User: The target is a PucR family transcriptional regulator from Paenibacillus, and its site is mostly helical.

Target: MRRLWQRFAQEDKSGELQQTLQAYYEENGEQRRIAERLAIHRNTLRYRLQRIHEATGKDPKHFRDLYTLMTARWLSALGDKENGSSV

Starting nanobody: EVQLVESGGGLVQPGGSLRLSCAASGRTSNIFVIGWFRQAPGQEREFVALIIFVSDETDYSDSAKGRFTISRDNAKNTVYLQMNSLKPEDTGVYFCAARLVDNVDKTYWGQGTQVTVSS

Co-folded model of the target and the binder:
């Protein structure tokens, strides 16, 4: 999972794909609500989902893939705290 | 809220095996992932293995792959770490950690169980 997230983080330098994943999770995959929440057009949302899929091999529209991506985010956040902190 | 209790640690010779248990209680239906982490003296806590509850997908650190197996008991809210071919480098405190669907920003940690691999 860390290698999956490393590729994704390289493509997500602005953090907008991570925002899109968080919104997908919190809005239970309802794309209209996600686009409204992020203040983006539905075509932009579709593009971001495609970029996530291409970078990770995981499709957020599939619930199991979404949980895999959220888990990968968790492991990356823990690795970022290696300055003497264990979380 | 969940509580995690590790057990099964101990002293073992190199090449030996141990099975750790992580028993979850509380709002366990909201758990989506449990992982095992370890911390050796003077080192940072490191990832060992995890299991995603909705899919049973697993992942392992490079040091654990091929030697350790994570599993869960569907009936007991318990996750196991079977550790084989143990090495002195595996010595440390082993923690389980959980993430819940309704609070993606909080990690719930157990208190840890000591594993010592020594002749």

How do they meet?

Model: The nanobody's three CDR loops and nearby framework cover a hydrophobic patch formed by target Y67, M70, T71, W74 and L75. Numbering is sequential along each chain, not by antibody convention. All structures and binding outcomes here are computed, not measured.

User: What happens in the first trial, with binder mutations F32→I and T107→V?

Model: F32 rests on target Y67, and T107 hydrogen-bonds to target W74. The modelled interface deteriorates sharply, with no reliable pose. Losing the aromatic ring or the hydroxyl could be responsible.

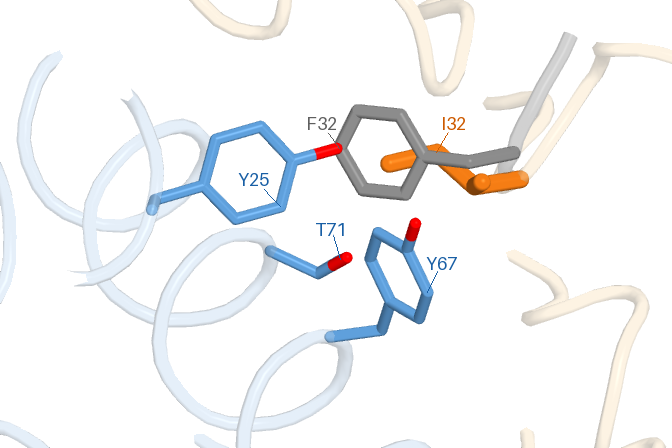
F32→I is shown near target Y25, Y67 and T71, with the old side chain gray, the new one orange and target residues blue. The close-ups each come from a single predicted structure, whose polar contacts are dashed; only those that persist from model to model count as bonds in the text.

User: And V33→I with E57→H?

Model: V33 touches target W74, while E57 meets target M1 and hydrogen-bonds to T68. Predicted binding is far worse, and the placement is uncertain. Crowding or a lost hydrogen bond may contribute.

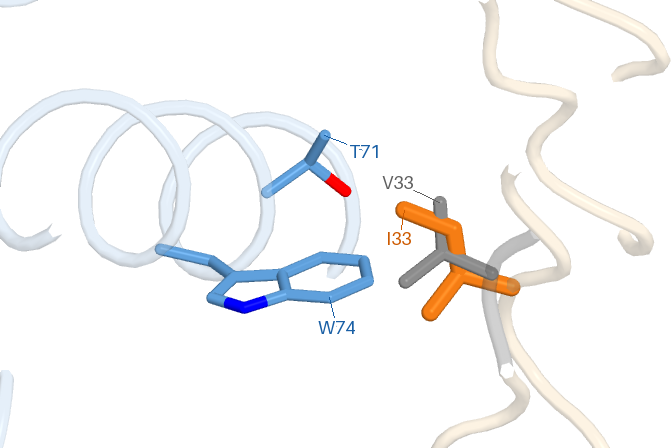
V33→I is shown beside target T71 and W74.

User: What about I52→A and R99→Y?

Model: I52 in CDR2 contacts target Y67, T68 and T71; R99 in CDR3 lies against target W74. The modelled interface deteriorates. The pose shifts, and although tyrosine reaches target M70 and W74, alanine makes no lasting contact, probably being too short.

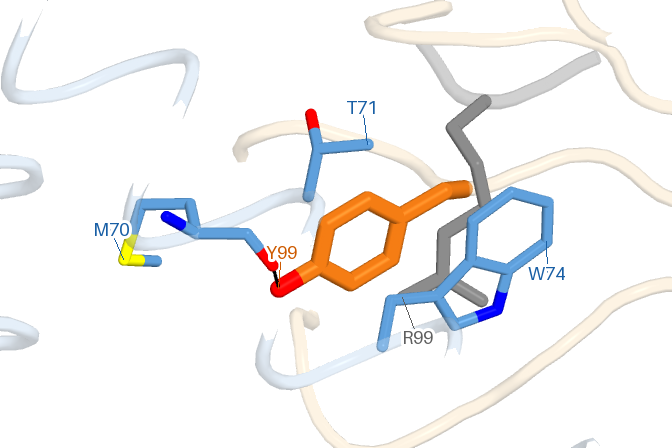
R99→Y appears with target M70, T71 and W74.

User: How do L50→M, R99→F and D105→Q fare?

Model: L50 touches target T71 and L75, R99 meets target W74, and D105 forms a salt bridge with target R73. The variant is predicted to bind worse. Without a dependable pose, the cause is unclear.

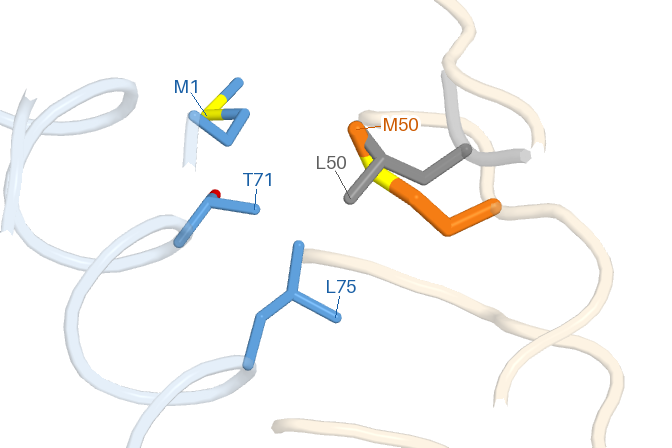
L50→M appears with target M1, T71 and L75.

User: And L50→H with R99→W?

Model: These replace the same contacts with target T71, L75 and W74. The modelled interface deteriorates greatly, leaving no trustworthy pose. Polar histidine may suit this greasy patch poorly, or tryptophan may be too bulky.

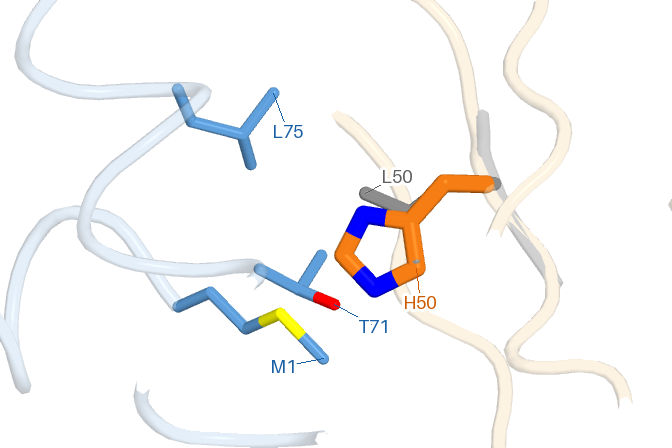
L50→H is laid onto the earlier design's pose near target M1, T71 and L75.

User: What do F32→V and D59→Q do?

Model: F32 contacts target Y67, and D59 contacts target M1. Binding is predicted to be much worse. No clear pose emerges to show which mutation matters.

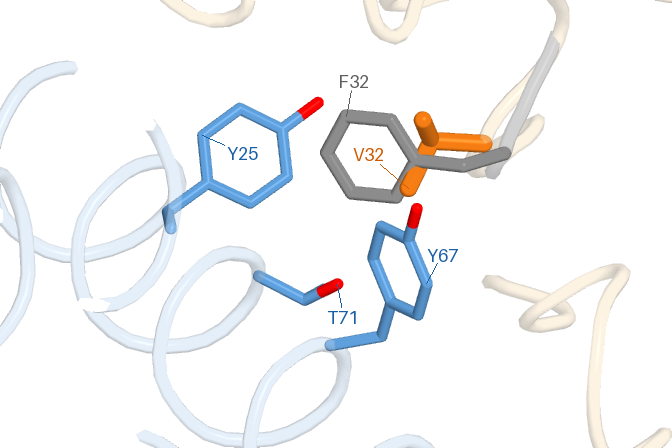
F32→V is overlaid on the earlier design's pose beside target Y25, Y67 and T71.

User: How about F32→L and V33→P?

Model: These CDR1 neighbours touch target Y67 and W74, respectively. The modelled interface deteriorates, and the binder's position is unsettled. Proline might distort the loop, though this trial cannot isolate it.

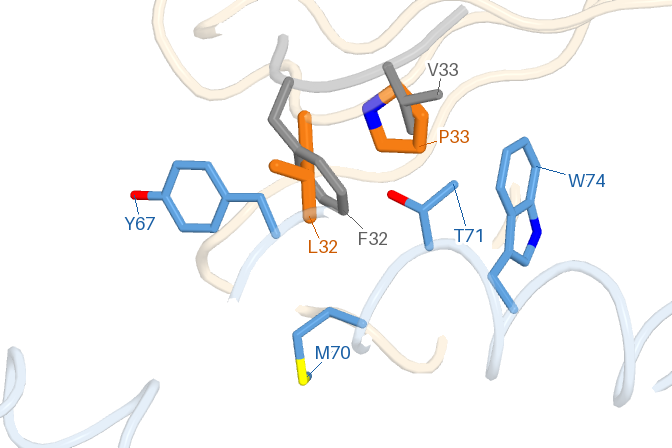
F32→L and V33→P appear with target Y67, M70, T71 and W74.

User: And I52→V with D105→K?

Model: I52 spans target Y67, T68 and T71, while D105 pairs with target R73. Predicted binding worsens, with no reliable pose. Valine offers less surface, and lysine could repel the arginine.

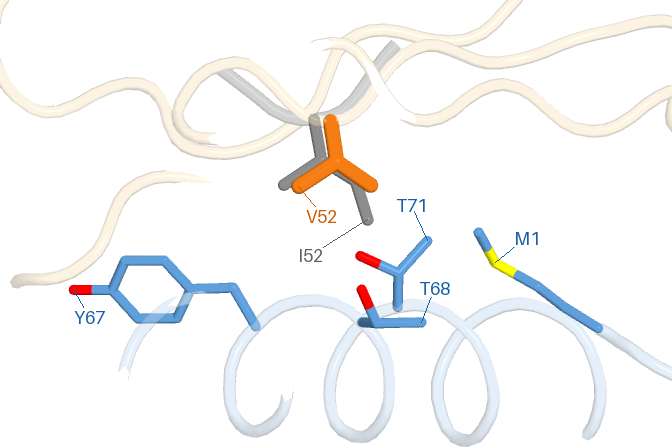
I52→V is shown among target M1, Y67, T68 and T71.

User: What comes of G35→T and R99→Y?

Model: G35 only grazes target W74, which R99 lies against. This pair is predicted to bind worse. Both new residues touch that tryptophan, but binder F37 loses it and binder F47 loses target L75, suggesting that added bulk displaces the framework.

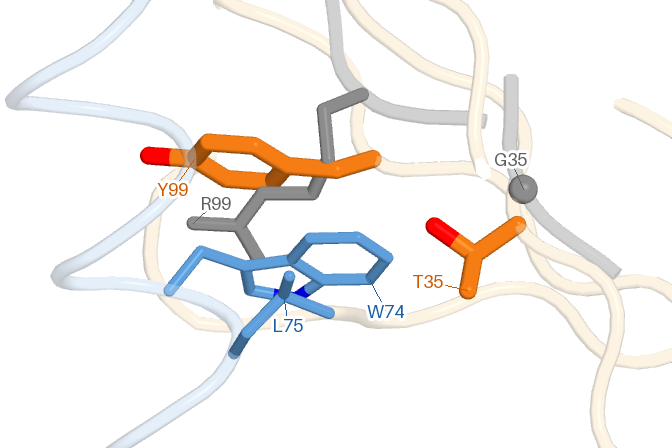
G35→T and R99→Y appear with target W74 and L75.

User: What about S29→F and V104→I?

Model: S29 has no stable target contact; V104 touches target Y25 and M70. The modelled interface improves, and this variant replaces the start as the running best. Isoleucine keeps both partners and may fill the space better. F29 stays off the interface, but an indirect contribution remains possible.

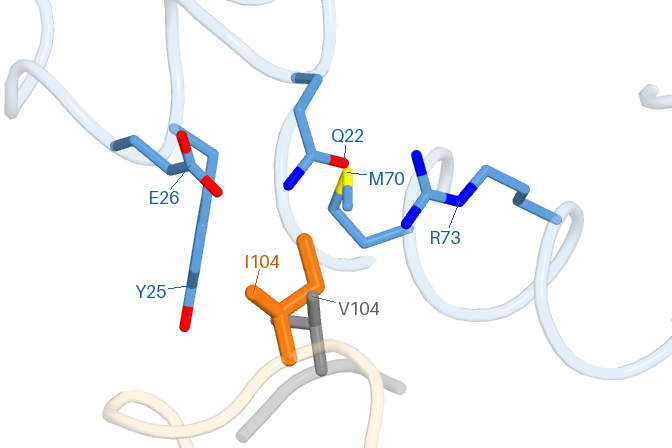
V104→I is shown near target Y25, M70 and R73.

User: From there, what do L50→F and I104→T do?

Model: L50 touches target M1, T71 and L75, and I104 covers target Y25 and M70. Predicted binding is far worse, with no dependable pose. Phenylalanine may crowd its site, while threonine sacrifices hydrophobic surface.

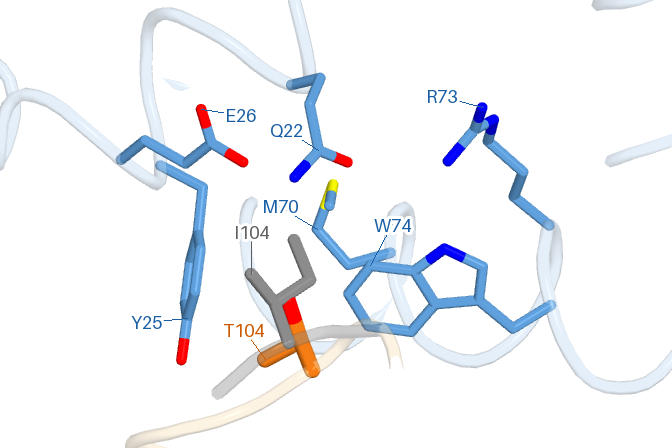
I104→T is shown near target Y25, M70 and W74.

User: And G35→S, E57→R and D59→E?

Model: G35 skims target W74, E57 hydrogen-bonds to target T68, and D59 bonds to the backbone of target M1. The modelled interface deteriorates severely. The pose is uncertain, but charge reversal and longer side chains could disrupt those bonds.

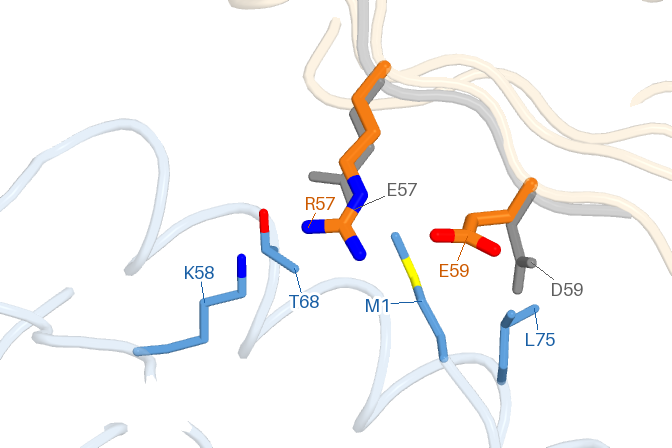
D59→E and E57→R are laid onto the earlier design's pose near target M1, K58 and T68.

User: How do F32→Y and D59→T fare?

Model: F32 rests on target Y67, and D59 holds the backbone of target M1. The design is predicted to bind worse. Tyrosine adds target M70, but threonine scarcely reaches target M1, and binder T107 loses its hydrogen bond to target W74. The lost bonds may outweigh the added packing.

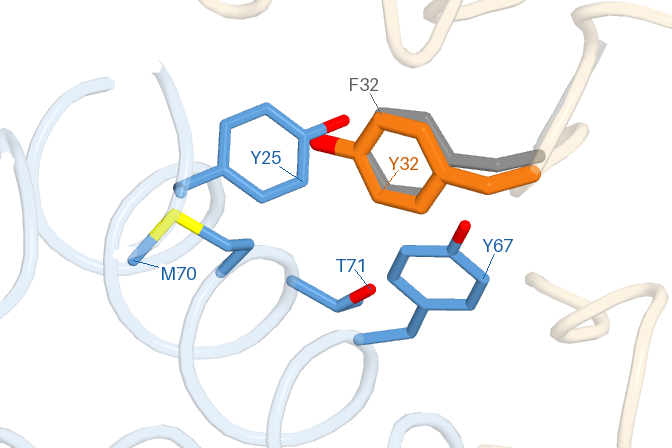
F32→Y appears with target Y25, Y67, M70 and T71.

User: What about R99→L with D105→N?

Model: R99 lies on target W74, and D105 makes the salt bridge to target R73. Predicted binding is better, so both mutations join the running best. Leucine keeps the tryptophan contact, asparagine hydrogen-bonds to the arginine, and binder T107 gains target L78. Removing a positive charge near target R73 may help, though neither mutation is tested alone.

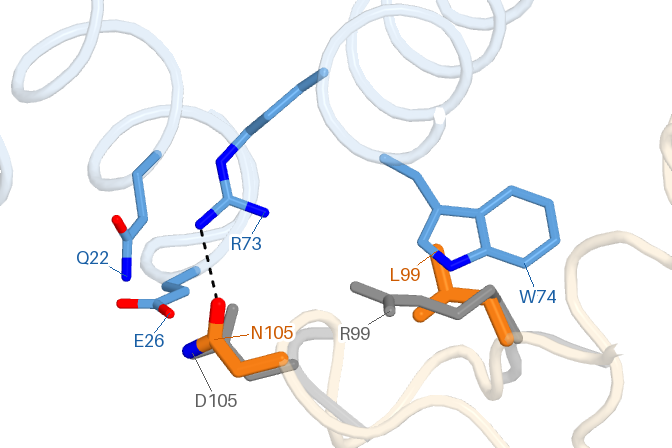
R99→L and D105→N are shown near target R73 and W74.

User: And S55→D with T58→I?

Model: S55 brushes target R64, while T58 has no consistent target contact. The modelled interface is essentially unchanged, and the running best stands. Aspartate settles against the arginine without evident benefit, and I58 remains off the interface.

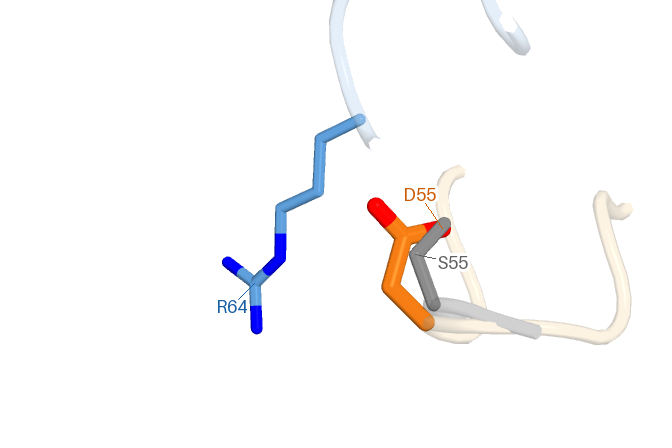
S55→D is shown beside target R64.

User: What happens with N30→S, S55→D and I104→P?

Model: N30 lacks a steady partner, S55 grazes target R64, and I104 touches target Y25, E26 and M70. Predicted binding holds about level, so none is kept. D55 again meets the arginine, and proline retains target Y25 and M70, perhaps preserving enough nonpolar contact.

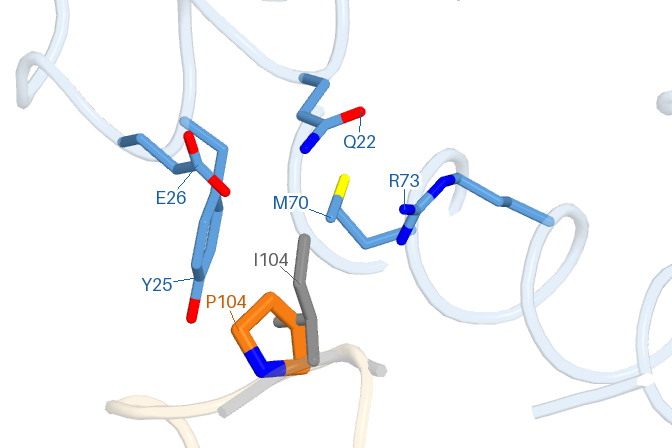
I104→P appears with target Y25, E26 and M70.

User: How about V54→W, E57→N and T107→F?

Model: V54 touches target F63 and Y67; E57 and T107 hydrogen-bond to target T68 and W74, respectively. The modelled interface deteriorates sharply, without a credible pose. Two large rings may not fit, and phenylalanine cannot supply threonine's hydrogen bond.

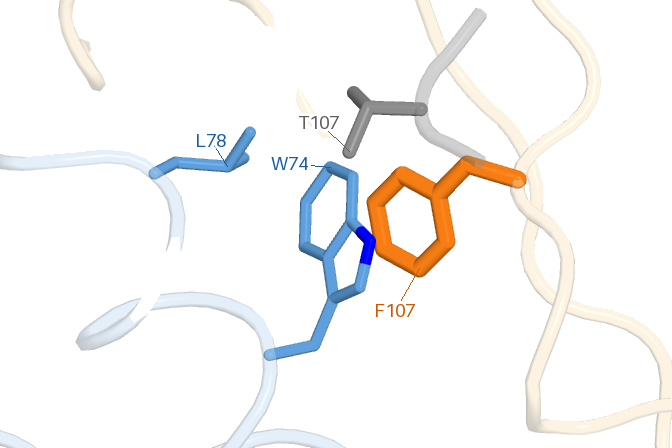
T107→F is shown beside target W74 and L78.

User: And F32→L, S55→D and T58→I?

Model: F32 now touches target Y25, Y67 and M70, S55 skims target R64, and T58 has no regular partner. The variant is predicted to bind better and becomes the running best. L32 keeps only target Y67, and D55 meets target R64. Binder V33, R45 and V101 gain target T71, E82 and Y67, respectively. Since the other two mutations were neutral together, leucine appears decisive in this background, perhaps by letting its neighbours settle closer.

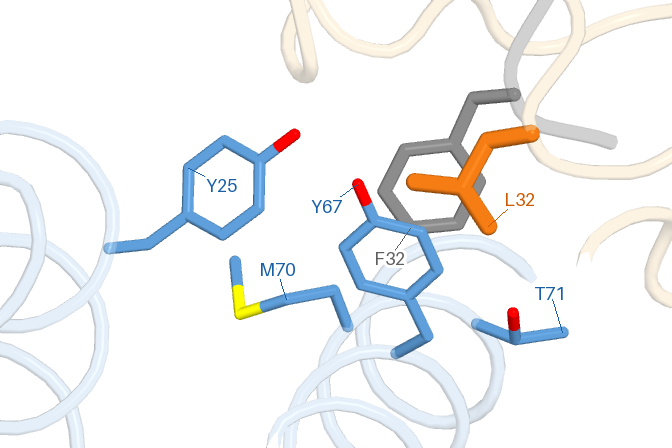
F32→L appears with target Y25, Y67, M70 and T71.

User: What do D55→L and L99→V do?

Model: D55 rests against target R64, and L99 against target W74. The modelled interface deteriorates. L55 contacts target F63, R64 and Y67, and valine keeps the tryptophan, but binder E57 and N105 lose their hydrogen bonds to target T68 and R73. Those losses may outweigh the gains.

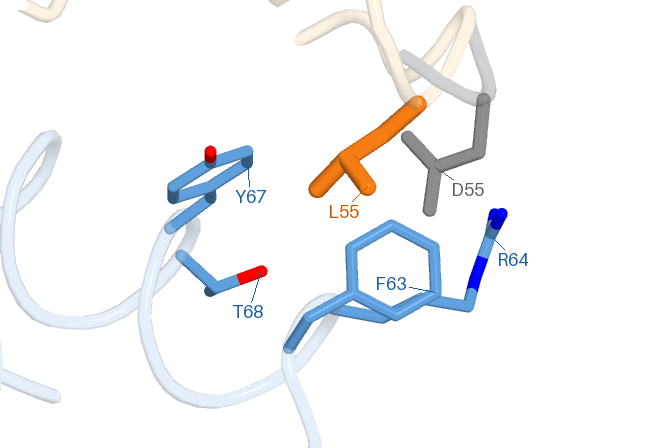
D55→L is shown among target F63, R64, Y67 and T68.

User: Which design is best overall?

Model: The one carrying S29→F, F32→L, S55→D, T58→I, R99→L, V104→I and D105→N. It is predicted to bind far better than the start, with a confidently modelled interface.

Its sequence: EVQLVESGGGLVQPGGSLRLSCAASGRTFNILVIGWFRQAPGQEREFVALIIFVDDEIDYSDSAKGRFTISRDNAKNTVYLQMNSLKPEDTGVYFCAALLVDNINKTYWGQGTQVTVSS

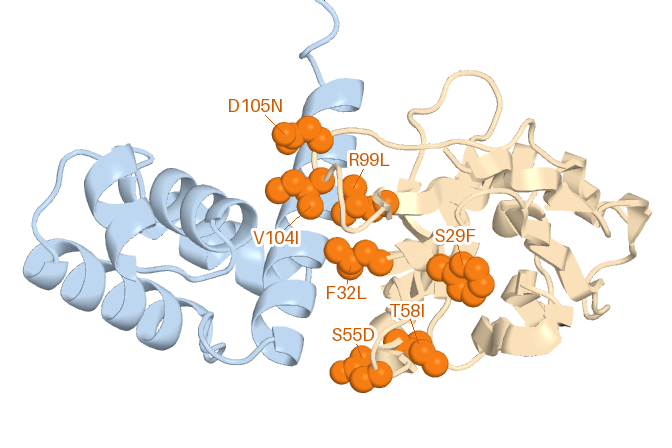
The whole complex shows the target in pale blue, the binder in pale orange and side chains changed from the start as orange spheres.

User: What does this target want from a binder?

Model: The predictions favor hydrophobic cover of target W74, L75 and L78, supplied by binder V33, A97, L99 and L50 together with framework F37, F47 and W109. Medium-sized nonpolar side chains suit the adjoining patch: binder L32, V54 and V101 on target Y67, binder I52 on target T71, and binder I104 on target Y25 and M70.

Around this core, they favor hydrogen bonds from binder E57, D59, N105 and T107 to target T68, the M1 backbone, R73 and W74, respectively. A salt bridge to target R73 appears dispensable.

They disfavor variants with rings at binder positions 50, 99 or 107, smaller residues at 52, larger ones at 35, or positive charges at 57 or 105, although all of these came with other mutations. Extra packing is a poor trade in these models when the surrounding hydrogen bonds are lost.